Side-chain recognition between a minibinder and a Neisseria Mor domain protein

The target is a Mor transcription activator domain-containing protein from Neisseria.

Target sequence: MTAIEEQDFEAVRHLLPESVLALMTVIGLSETVELVKNLGGTTYPLRQGRTKGSESRLAYLEEIIGGAAGEKMVAALAPCDLFIPKCDQALLELRDRHIRRRFDVQTGKGVPAYEAVNDLALAHKLTDRHIWRILKKPDNAGEQGGLF

Starting binder sequence: QHHVPFVPMMAHFAAVMDLDDLRRLRNVVLADPDARDEAAEIYLKYKDEDLSDEKVAEKIREEAMKVIEKAEAKAQ

Co-folded model of the target and the binder:
């Protein structure tokens, strides 16, 4: 989770469910991305930490998003069973934007395009063909909201 | 009505309320359907406003405190 992904977040807002956008206002951008990456697609039993089991769950949550963010989530929402959407489309777009920017940085430094593609394929566990496909698309920045 | 989703609603209040008041609001919303509806009405009234605007934030806090106090008084 890098500074580049944070810079691109506004561009992917339109790919995020309302509940995830809401969590962002509670705990912050980086914390929400970590939450979705680690727990997306699950229902998380958010409790106040009064029992041994709920203490362990809260400790795990705080490991992912931090103690301050965990406390705020508990204060706002506990007790509840919190569904955390997968957000795959948004996460893939953030990945793809990172790949495109990294490619531009590397080739701007003189790395041959084929080499940059191979390095990105290894780093992201994708095929070279898949990287080329990503590079051929423009960033999905919600294309100037455009055209009505 | 009770169709306002809980998570977006509470996240809205979390952006402007301190933790102690937020806990009080959560408790009354979960326990009292009238408080739930009143909180939902506040959420709908301000959902498109800029929460970083302190005038907006103060109005939300003021209205939320009325919901809390009414519901807590009713529960005693």
């Amino acid at each position: 989770m890098t500074a580049i992904e944070e810079q691109d977040f506004e561009a992917v807002r339109h790919l995020l469910p309302e509940s995830v956008l809401a969590l962002m206002t509670v705990i912050g951008l980086s914390e929400t991305v970590e939450l979705v990456k680690n727990l997306g697609g699950t229902t998380y039993p958010l409790r106040q930490g009064r029992t041994k089991g709920s203490e362990s769950r809260l400790a795990y949550l705080e490991e992912i998003i931090g103690g301050a963010a965990g406390e705020k989530m508990v204060a706002a929402l506990a007790p509840c069973d919190l569904f955390i959407p997968k957000c795959d489309q948004a996460l893939l777009e953030l990945r793809d934007r990172h790949i495109r920017r990294r490619f531009d940085v590397q080739t701007g430094k003189g790395v041959p395009a084929y080499e940059a593609v191979n390095d990105l394929a290894l780093a992201h566990k994708l095929t070279d063909r898949h990287i080329w496909r990503i590079l051929k698309k423009p960033d999905n920045a919600g294309e100037q909201g455009g055209l009505f | 009505q009770h169709h306002v989703p809980f998570v977006p609603m509470m996240a809205h209040f979390a952006a402007v309320m301190d933790l102690d008041d937020l806990r009080r609001l959560r408790n009354v919303v979960l326990a009292d359907p009238d408080a739930r509806d009143e909180a939902a009405e506040i959420y709908l009234k301000y959902k498109d406003e800029d929460l970083s605007d302190e005038k907006v934030a103060e109005k939300i806090r003021e209205e939320a405190m009325k919901v809390i106090e009414k519901a807590e008084a009713k529960a005693q």

Nothing here rests on measurement; every structure and every outcome is a computed prediction.

1. V7L is a predicted gain for binding. Val7, in the binder's first helix, only grazes target Ser19, Ala22, Leu23, Leu77 and Leu82, whereas leucine rests against the first four. Its extra reach probably fills this largely nonpolar patch more completely. Binder Ala11 also settles against target Thr25, while target Glu18 loses its packing with binder Pro8 and its hydrogen bond with binder Tyr43. The variant becomes the current lead.

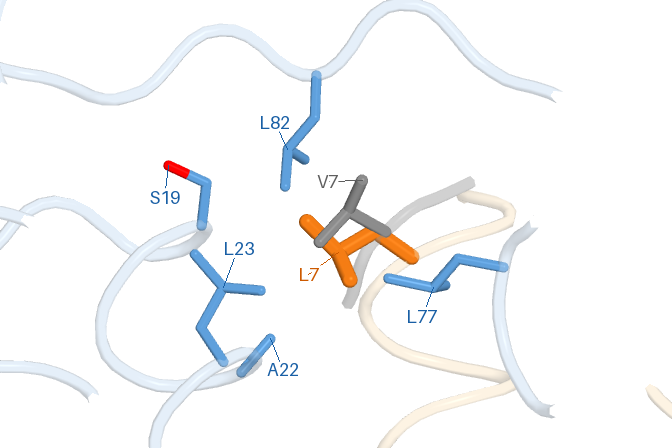
V7L beside target Ser19, Ala22, Leu23, Leu77 and Leu82, with the old side chain in gray, the new one in orange and target residues in blue. Each close-up shows one of several predicted models, with close polar atoms joined by dashes; some don't hold up in repeat predictions, and the text doesn't count them.

2. A14M, when modelled, hurts binding badly. Ala14, in the first helix, hydrogen-bonds through its backbone to target Lys72. Methionine lies against target Val26 and Lys72 but lacks that bond, and binder Leu19 loses its contact with Lys72, although binder Pro8 regains target Glu18. The longer side chain may disturb a close fit that its own packing cannot replace. The current lead keeps Ala14.

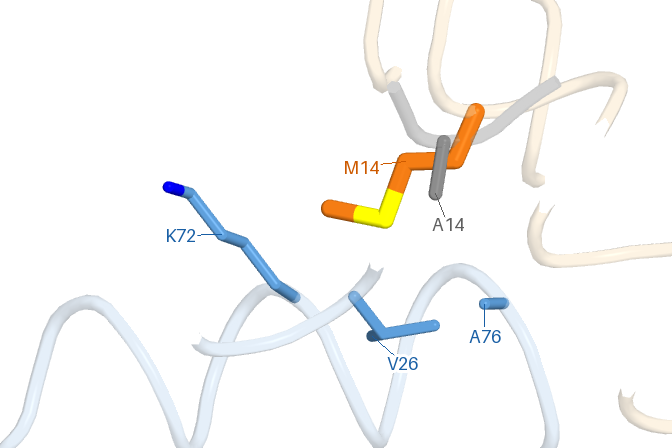
A14M with target Val26, Lys72 and Ala76.

3. With H12L on the binder, computed affinity increases relative to the current lead. Position 12 lies in the first helix, and neither histidine nor leucine makes lasting contact with the target, so the contacts do not explain the gain. Leucine favors helical structure more than histidine does and might steady this segment. H12L joins V7L in the current lead.

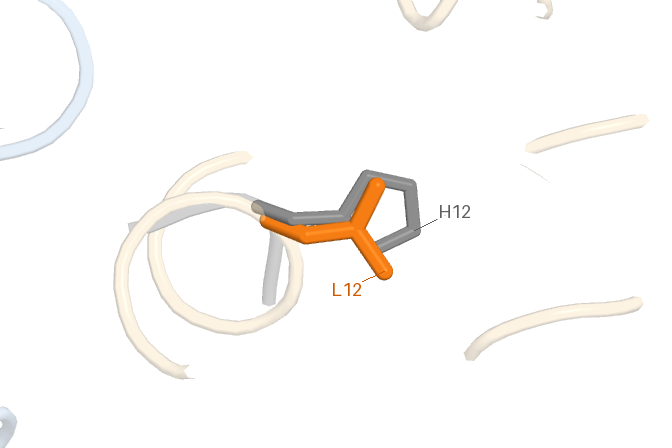
H12L, with no target residue near enough to be drawn.

4. Carrying L7V/A14Y/L22M, the binder is expected to attach far less firmly. In the current lead, Leu7 fills the patch around target Leu23, Ala14 meets target Val26 and Lys72, and Leu22 in the second helix covers target Ala75 and Ala76. The variant cannot be placed reliably on the target. Valine undoes an earlier gain and tyrosine may crowd position 14, but the three effects cannot be separated. None is kept.

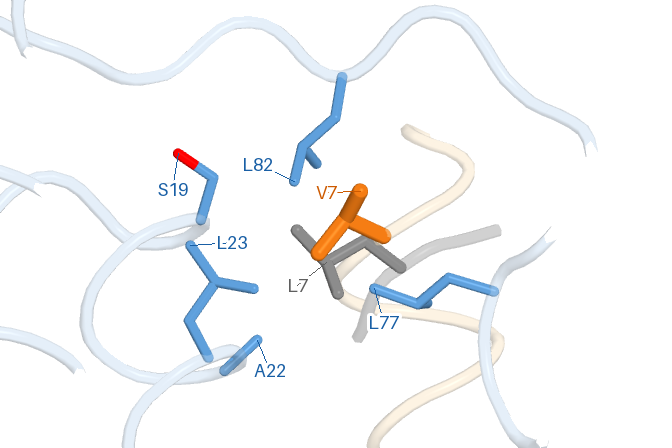
L7V with target Ser19, Ala22, Leu23, Leu77 and Leu82.

5. The R26Q variant, modelled with the target, appears to be a much weaker binder. Arg26, in the second helix, hydrogen-bonds to the backbone of target Val74, Ala75 and Ala78 and lies along Ala75 through Ala78. A target helix ends here, and the free carbonyls at such an end suit arginine's positive charge and multiple donors. Glutamine, shorter and neutral, probably cannot reproduce this cap, though its contacts are unknown because no dependable complex emerges. Arg26 stays.

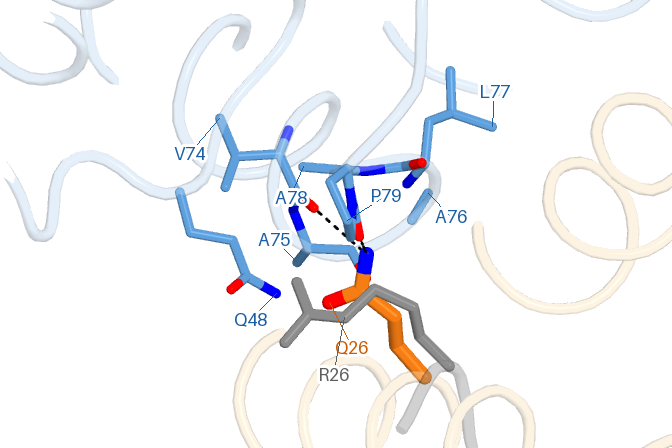
R26Q with target Gln48 and Val74 through Pro79.

6. Predicted affinity for the A14D variant drops sharply. Binder Ala14 sits against target Val26 while its backbone bonds to Lys72; with aspartate, the binding arrangement becomes uncertain. The nearby lysine might seem to invite an acid, but the cost of removing water from a carboxylate beside valine probably outweighs any attraction. Aspartate, like methionine, is also larger than alanine. The current lead is unchanged.

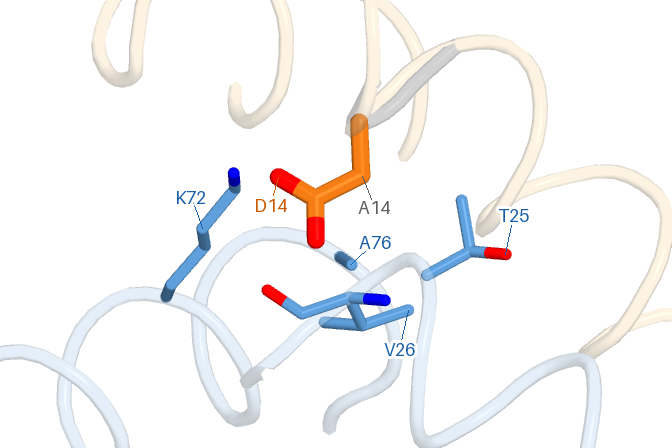
A14D laid onto the current lead's pose, with target Thr25, Val26, Lys72 and Ala76.

7. Q1S/F6Y/P8Y amounts to a gain in predicted binding. In the first helix, Tyr6 preserves phenylalanine's contact with target Leu77 and adds a hydrogen bond to that residue's backbone. Tyr8 lies against target Glu18, Ser19 and Ala22, where proline only brushes Glu18 and Ala22. Binder position 1, in a loop, has no persistent contact as glutamine or serine. The tyrosines are plausible contributors, offering broad rings with polar tips, but no mutation is tested alone. All three enter the current lead.

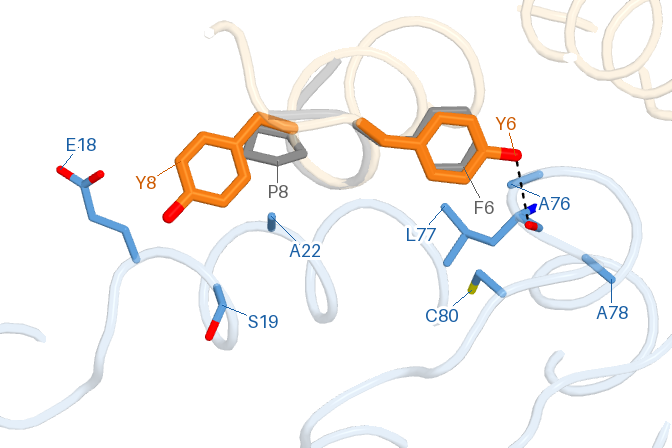
F6Y/P8Y with target Glu18, Ser19, Ala22, Ala76, Leu77, Ala78 and Cys80.

8. Y8Q/A15I/L30D greatly impairs binding in the calculation. It removes the ring that covers target Glu18, Ser19 and Ala22, and alters two marginal binder residues: Ala15 in the first helix, near target Thr25, and Leu30 in the second, near target Ala78 and Pro79. The new contacts cannot be assigned. Lost aromatic packing, added bulk and an acid near the end of a target helix could each contribute. The variant is set aside.

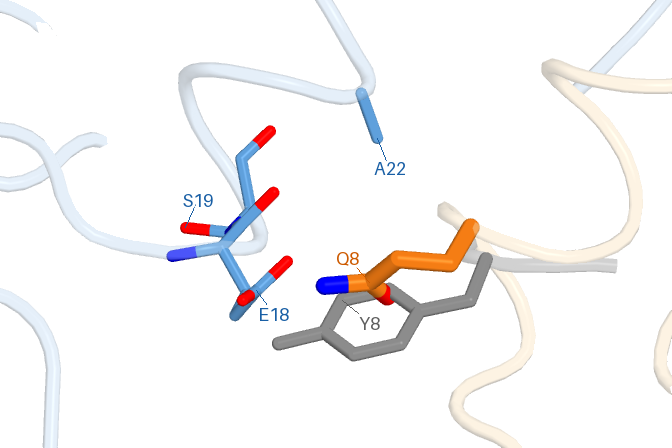
Y8Q with target Glu18, Ser19 and Ala22.

9. With Y6R/L19F/R26D on the binder, predicted affinity falls far below that of the current lead. Binder Tyr6 and Arg26 both hydrogen-bond to the target backbone, while Leu19, in the second helix, leans on target Glu71 and Lys72. The variant has no well-defined placement. Aspartate cannot donate the bonds that arginine does, making it a likely liability, although the other mutations may share the cost. None is carried forward.

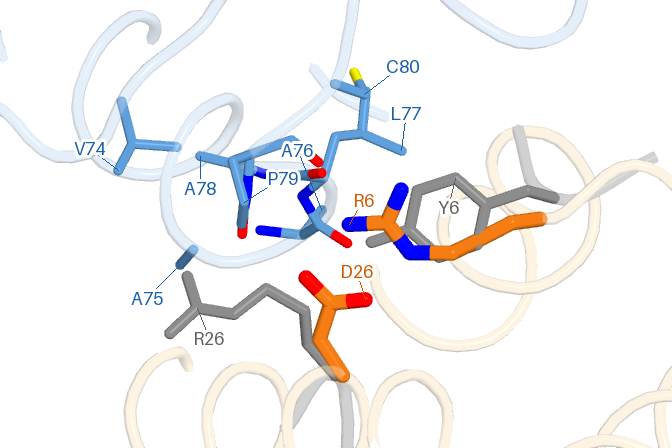
Y6R/R26D laid onto the current lead's pose, with target Val74 through Cys80.

10. Carrying A11I, the binder is predicted to hold the target much less firmly. The methyl group of Ala11, in the first helix, fits against target Ala22 and Thr25. Isoleucine yields no trustworthy model of the complex. The helices probably approach too closely here for a bulky, branched side chain, so the enlargement that helps at binder position 7 does not transfer to the next turn. Ala11 is retained.

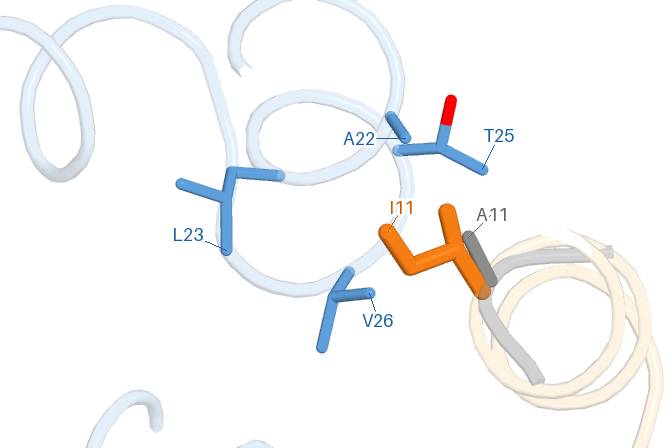
A11I laid onto the current lead's pose, with target Ala22, Leu23, Thr25 and Val26.

11. The modelled M10Y/R26D/L30F variant seems a far weaker binder. Met10, in the first helix, rests on target Ala76 and Leu77, beside the backbone held by binder Arg26, while Leu30 makes only glancing contact. The variant's position is unresolved. A rigid tyrosine may fit less well than flexible methionine, but the simultaneous loss of arginine prevents a verdict on either new ring. The current lead stands.

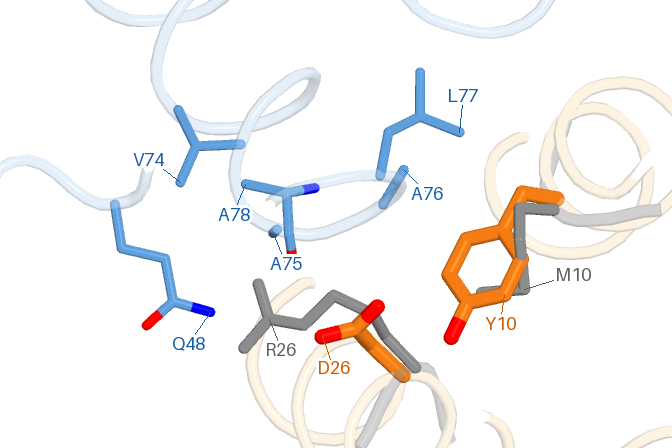
M10Y/R26D laid onto the current lead's pose, with target Gln48 and Val74 through Ala78.

12. Predicted affinity for L7T/A14G/L22M goes down steeply, and no reliable interface is obtained. Threonine is shorter and more polar than the leucine that reaches target Leu23 and Leu77. Glycine removes the methyl group facing target Val26 and may loosen the first helix, while methionine changes the shape presented to target Ala75 and Ala76. Their individual shares are unknown, and all three are dropped.

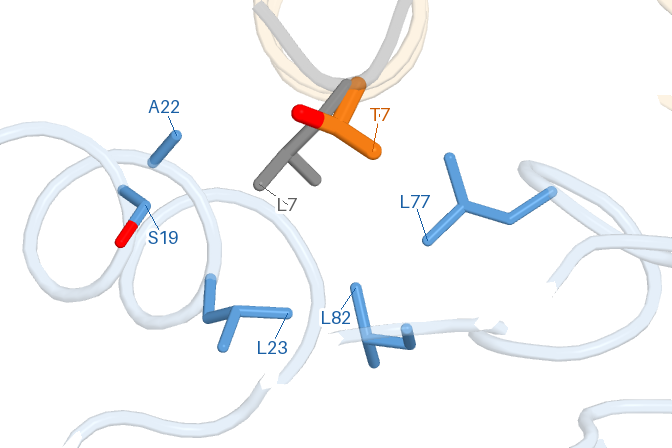
L7T laid onto the current lead's pose, with target Ser19, Ala22, Leu23, Leu77 and Leu82.

13. Y6F/L7I/R26I is a large loss for computed binding. Phenylalanine lacks the hydroxyl that presumably links binder Tyr6 to target Leu77, and isoleucine at position 26 offers no side-chain donor to the target backbone. At position 7, isoleucine branches closer to the main chain and may fill the patch around target Leu23 less well. Without a dependable structure, these remain chemical inferences. The current lead is kept.

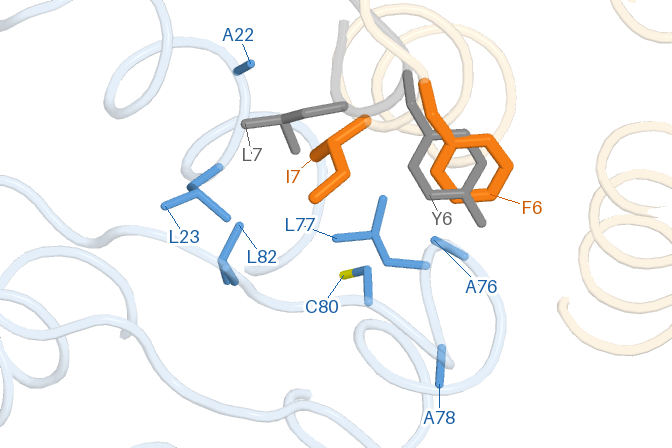
Y6F/L7I laid onto the current lead's pose, with target Ala22, Leu23, Ala76, Leu77, Ala78, Cys80 and Leu82.

14. Y8F/L19Y/R26M severely hurts predicted binding. Binder position 8 keeps a ring where tyrosine meets target Glu18, Ser19 and Ala22, and position 19 gains bulk where leucine meets target Glu71 and Lys72. Methionine retains much of the length of Arg26 but none of its charge or side-chain donors. The result is consistent with a need for those donors, but it neither isolates them nor gives a credible bound arrangement. The mutations are discarded.

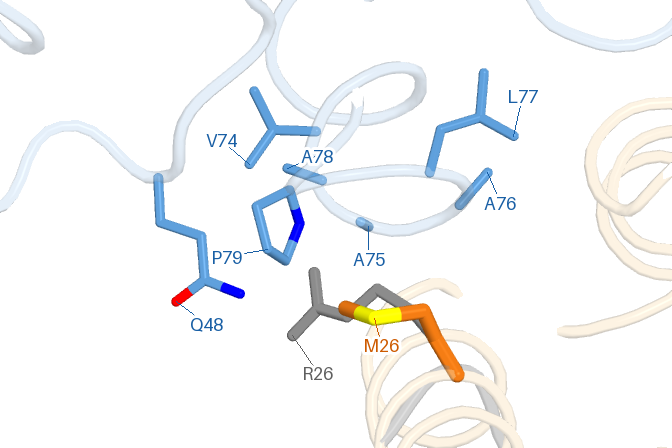
R26M with target Gln48 and Val74 through Pro79.

15. With L22R on the binder, expected affinity is greatly reduced relative to the current lead. Binder Leu22 covers target Ala75 and Ala76, whose methyl groups suit a nonpolar partner. Arginine leaves the docking uncertain, plausibly because it brings a long, charged side chain to a surface with little room and no compensating charge. Leu22 remains.

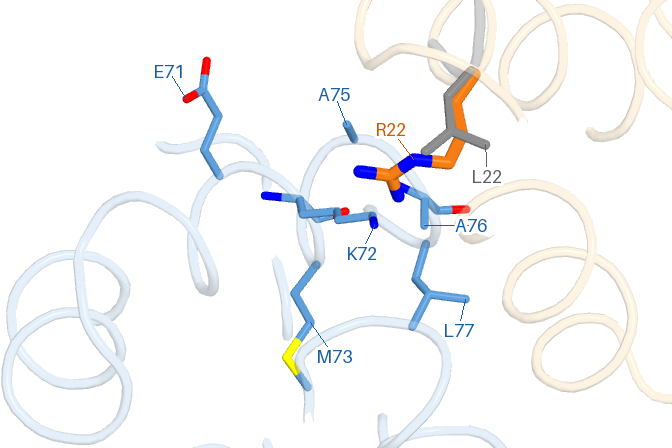
L22R laid onto the current lead's pose, with target Glu71, Lys72, Met73, Ala75, Ala76 and Leu77.

16. Carrying L22Y, the binder is expected to grip the target far more weakly. The compact leucine against target Ala75 and Ala76 gives way to a broad ring, and no convincing complex results. Because uncharged tyrosine fares badly too, size and shape probably matter here, beyond any penalty for arginine's charge. The mutation is not adopted.

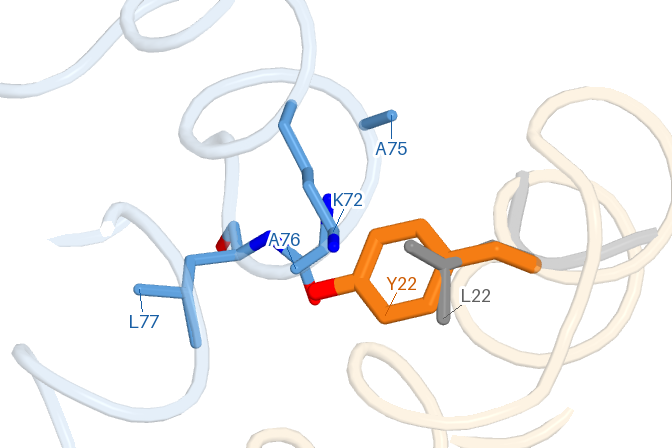
L22Y laid onto the current lead's pose, with target Lys72, Ala75, Ala76 and Leu77.

The best design overall is variant 7, which carries Q1S/F6Y/V7L/P8Y/H12L and is predicted to bind far better than the starting binder, with a confidently modelled interface.

Final binder sequence: SHHVPYLYMMALFAAVMDLDDLRRLRNVVLADPDARDEAAEIYLKYKDEDLSDEKVAEKIREEAMKVIEKAEAKAQ

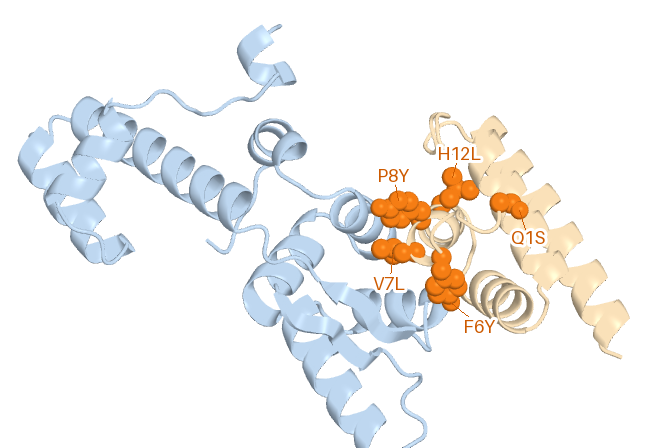
The whole final complex, with the target in pale blue, the binder in pale orange and side chains that differ from the start as orange spheres.

The predictions favor a binder whose two helices cover the target's nonpolar surface around Ala22, Leu23, Val26 and Ala75 through Leu77, and supply hydrogen bonds to the adjoining backbone. On the binder's first helix, they favor leucine over valine at position 7 and alanine at positions 11 and 14, with Met10 resting on target Ala76 and Leu77. Tyrosines at positions 6 and 8 add a backbone hydrogen bond and broader packing, although their support comes from one combined variant. Leucine at position 12 helps without steady target contact.

On the second helix, the predictions favor compact, nonpolar leucine at position 22 and arginine at position 26 to cap the target helix. Binder Leu19 and Arg23, the latter in a salt bridge with target Glu71, complete the modelled interface, though neither is varied alone. The changes to avoid are added bulk at binder positions 11 and 14, an acid at 14, a long charged or aromatic side chain at 22, and replacement of Arg26.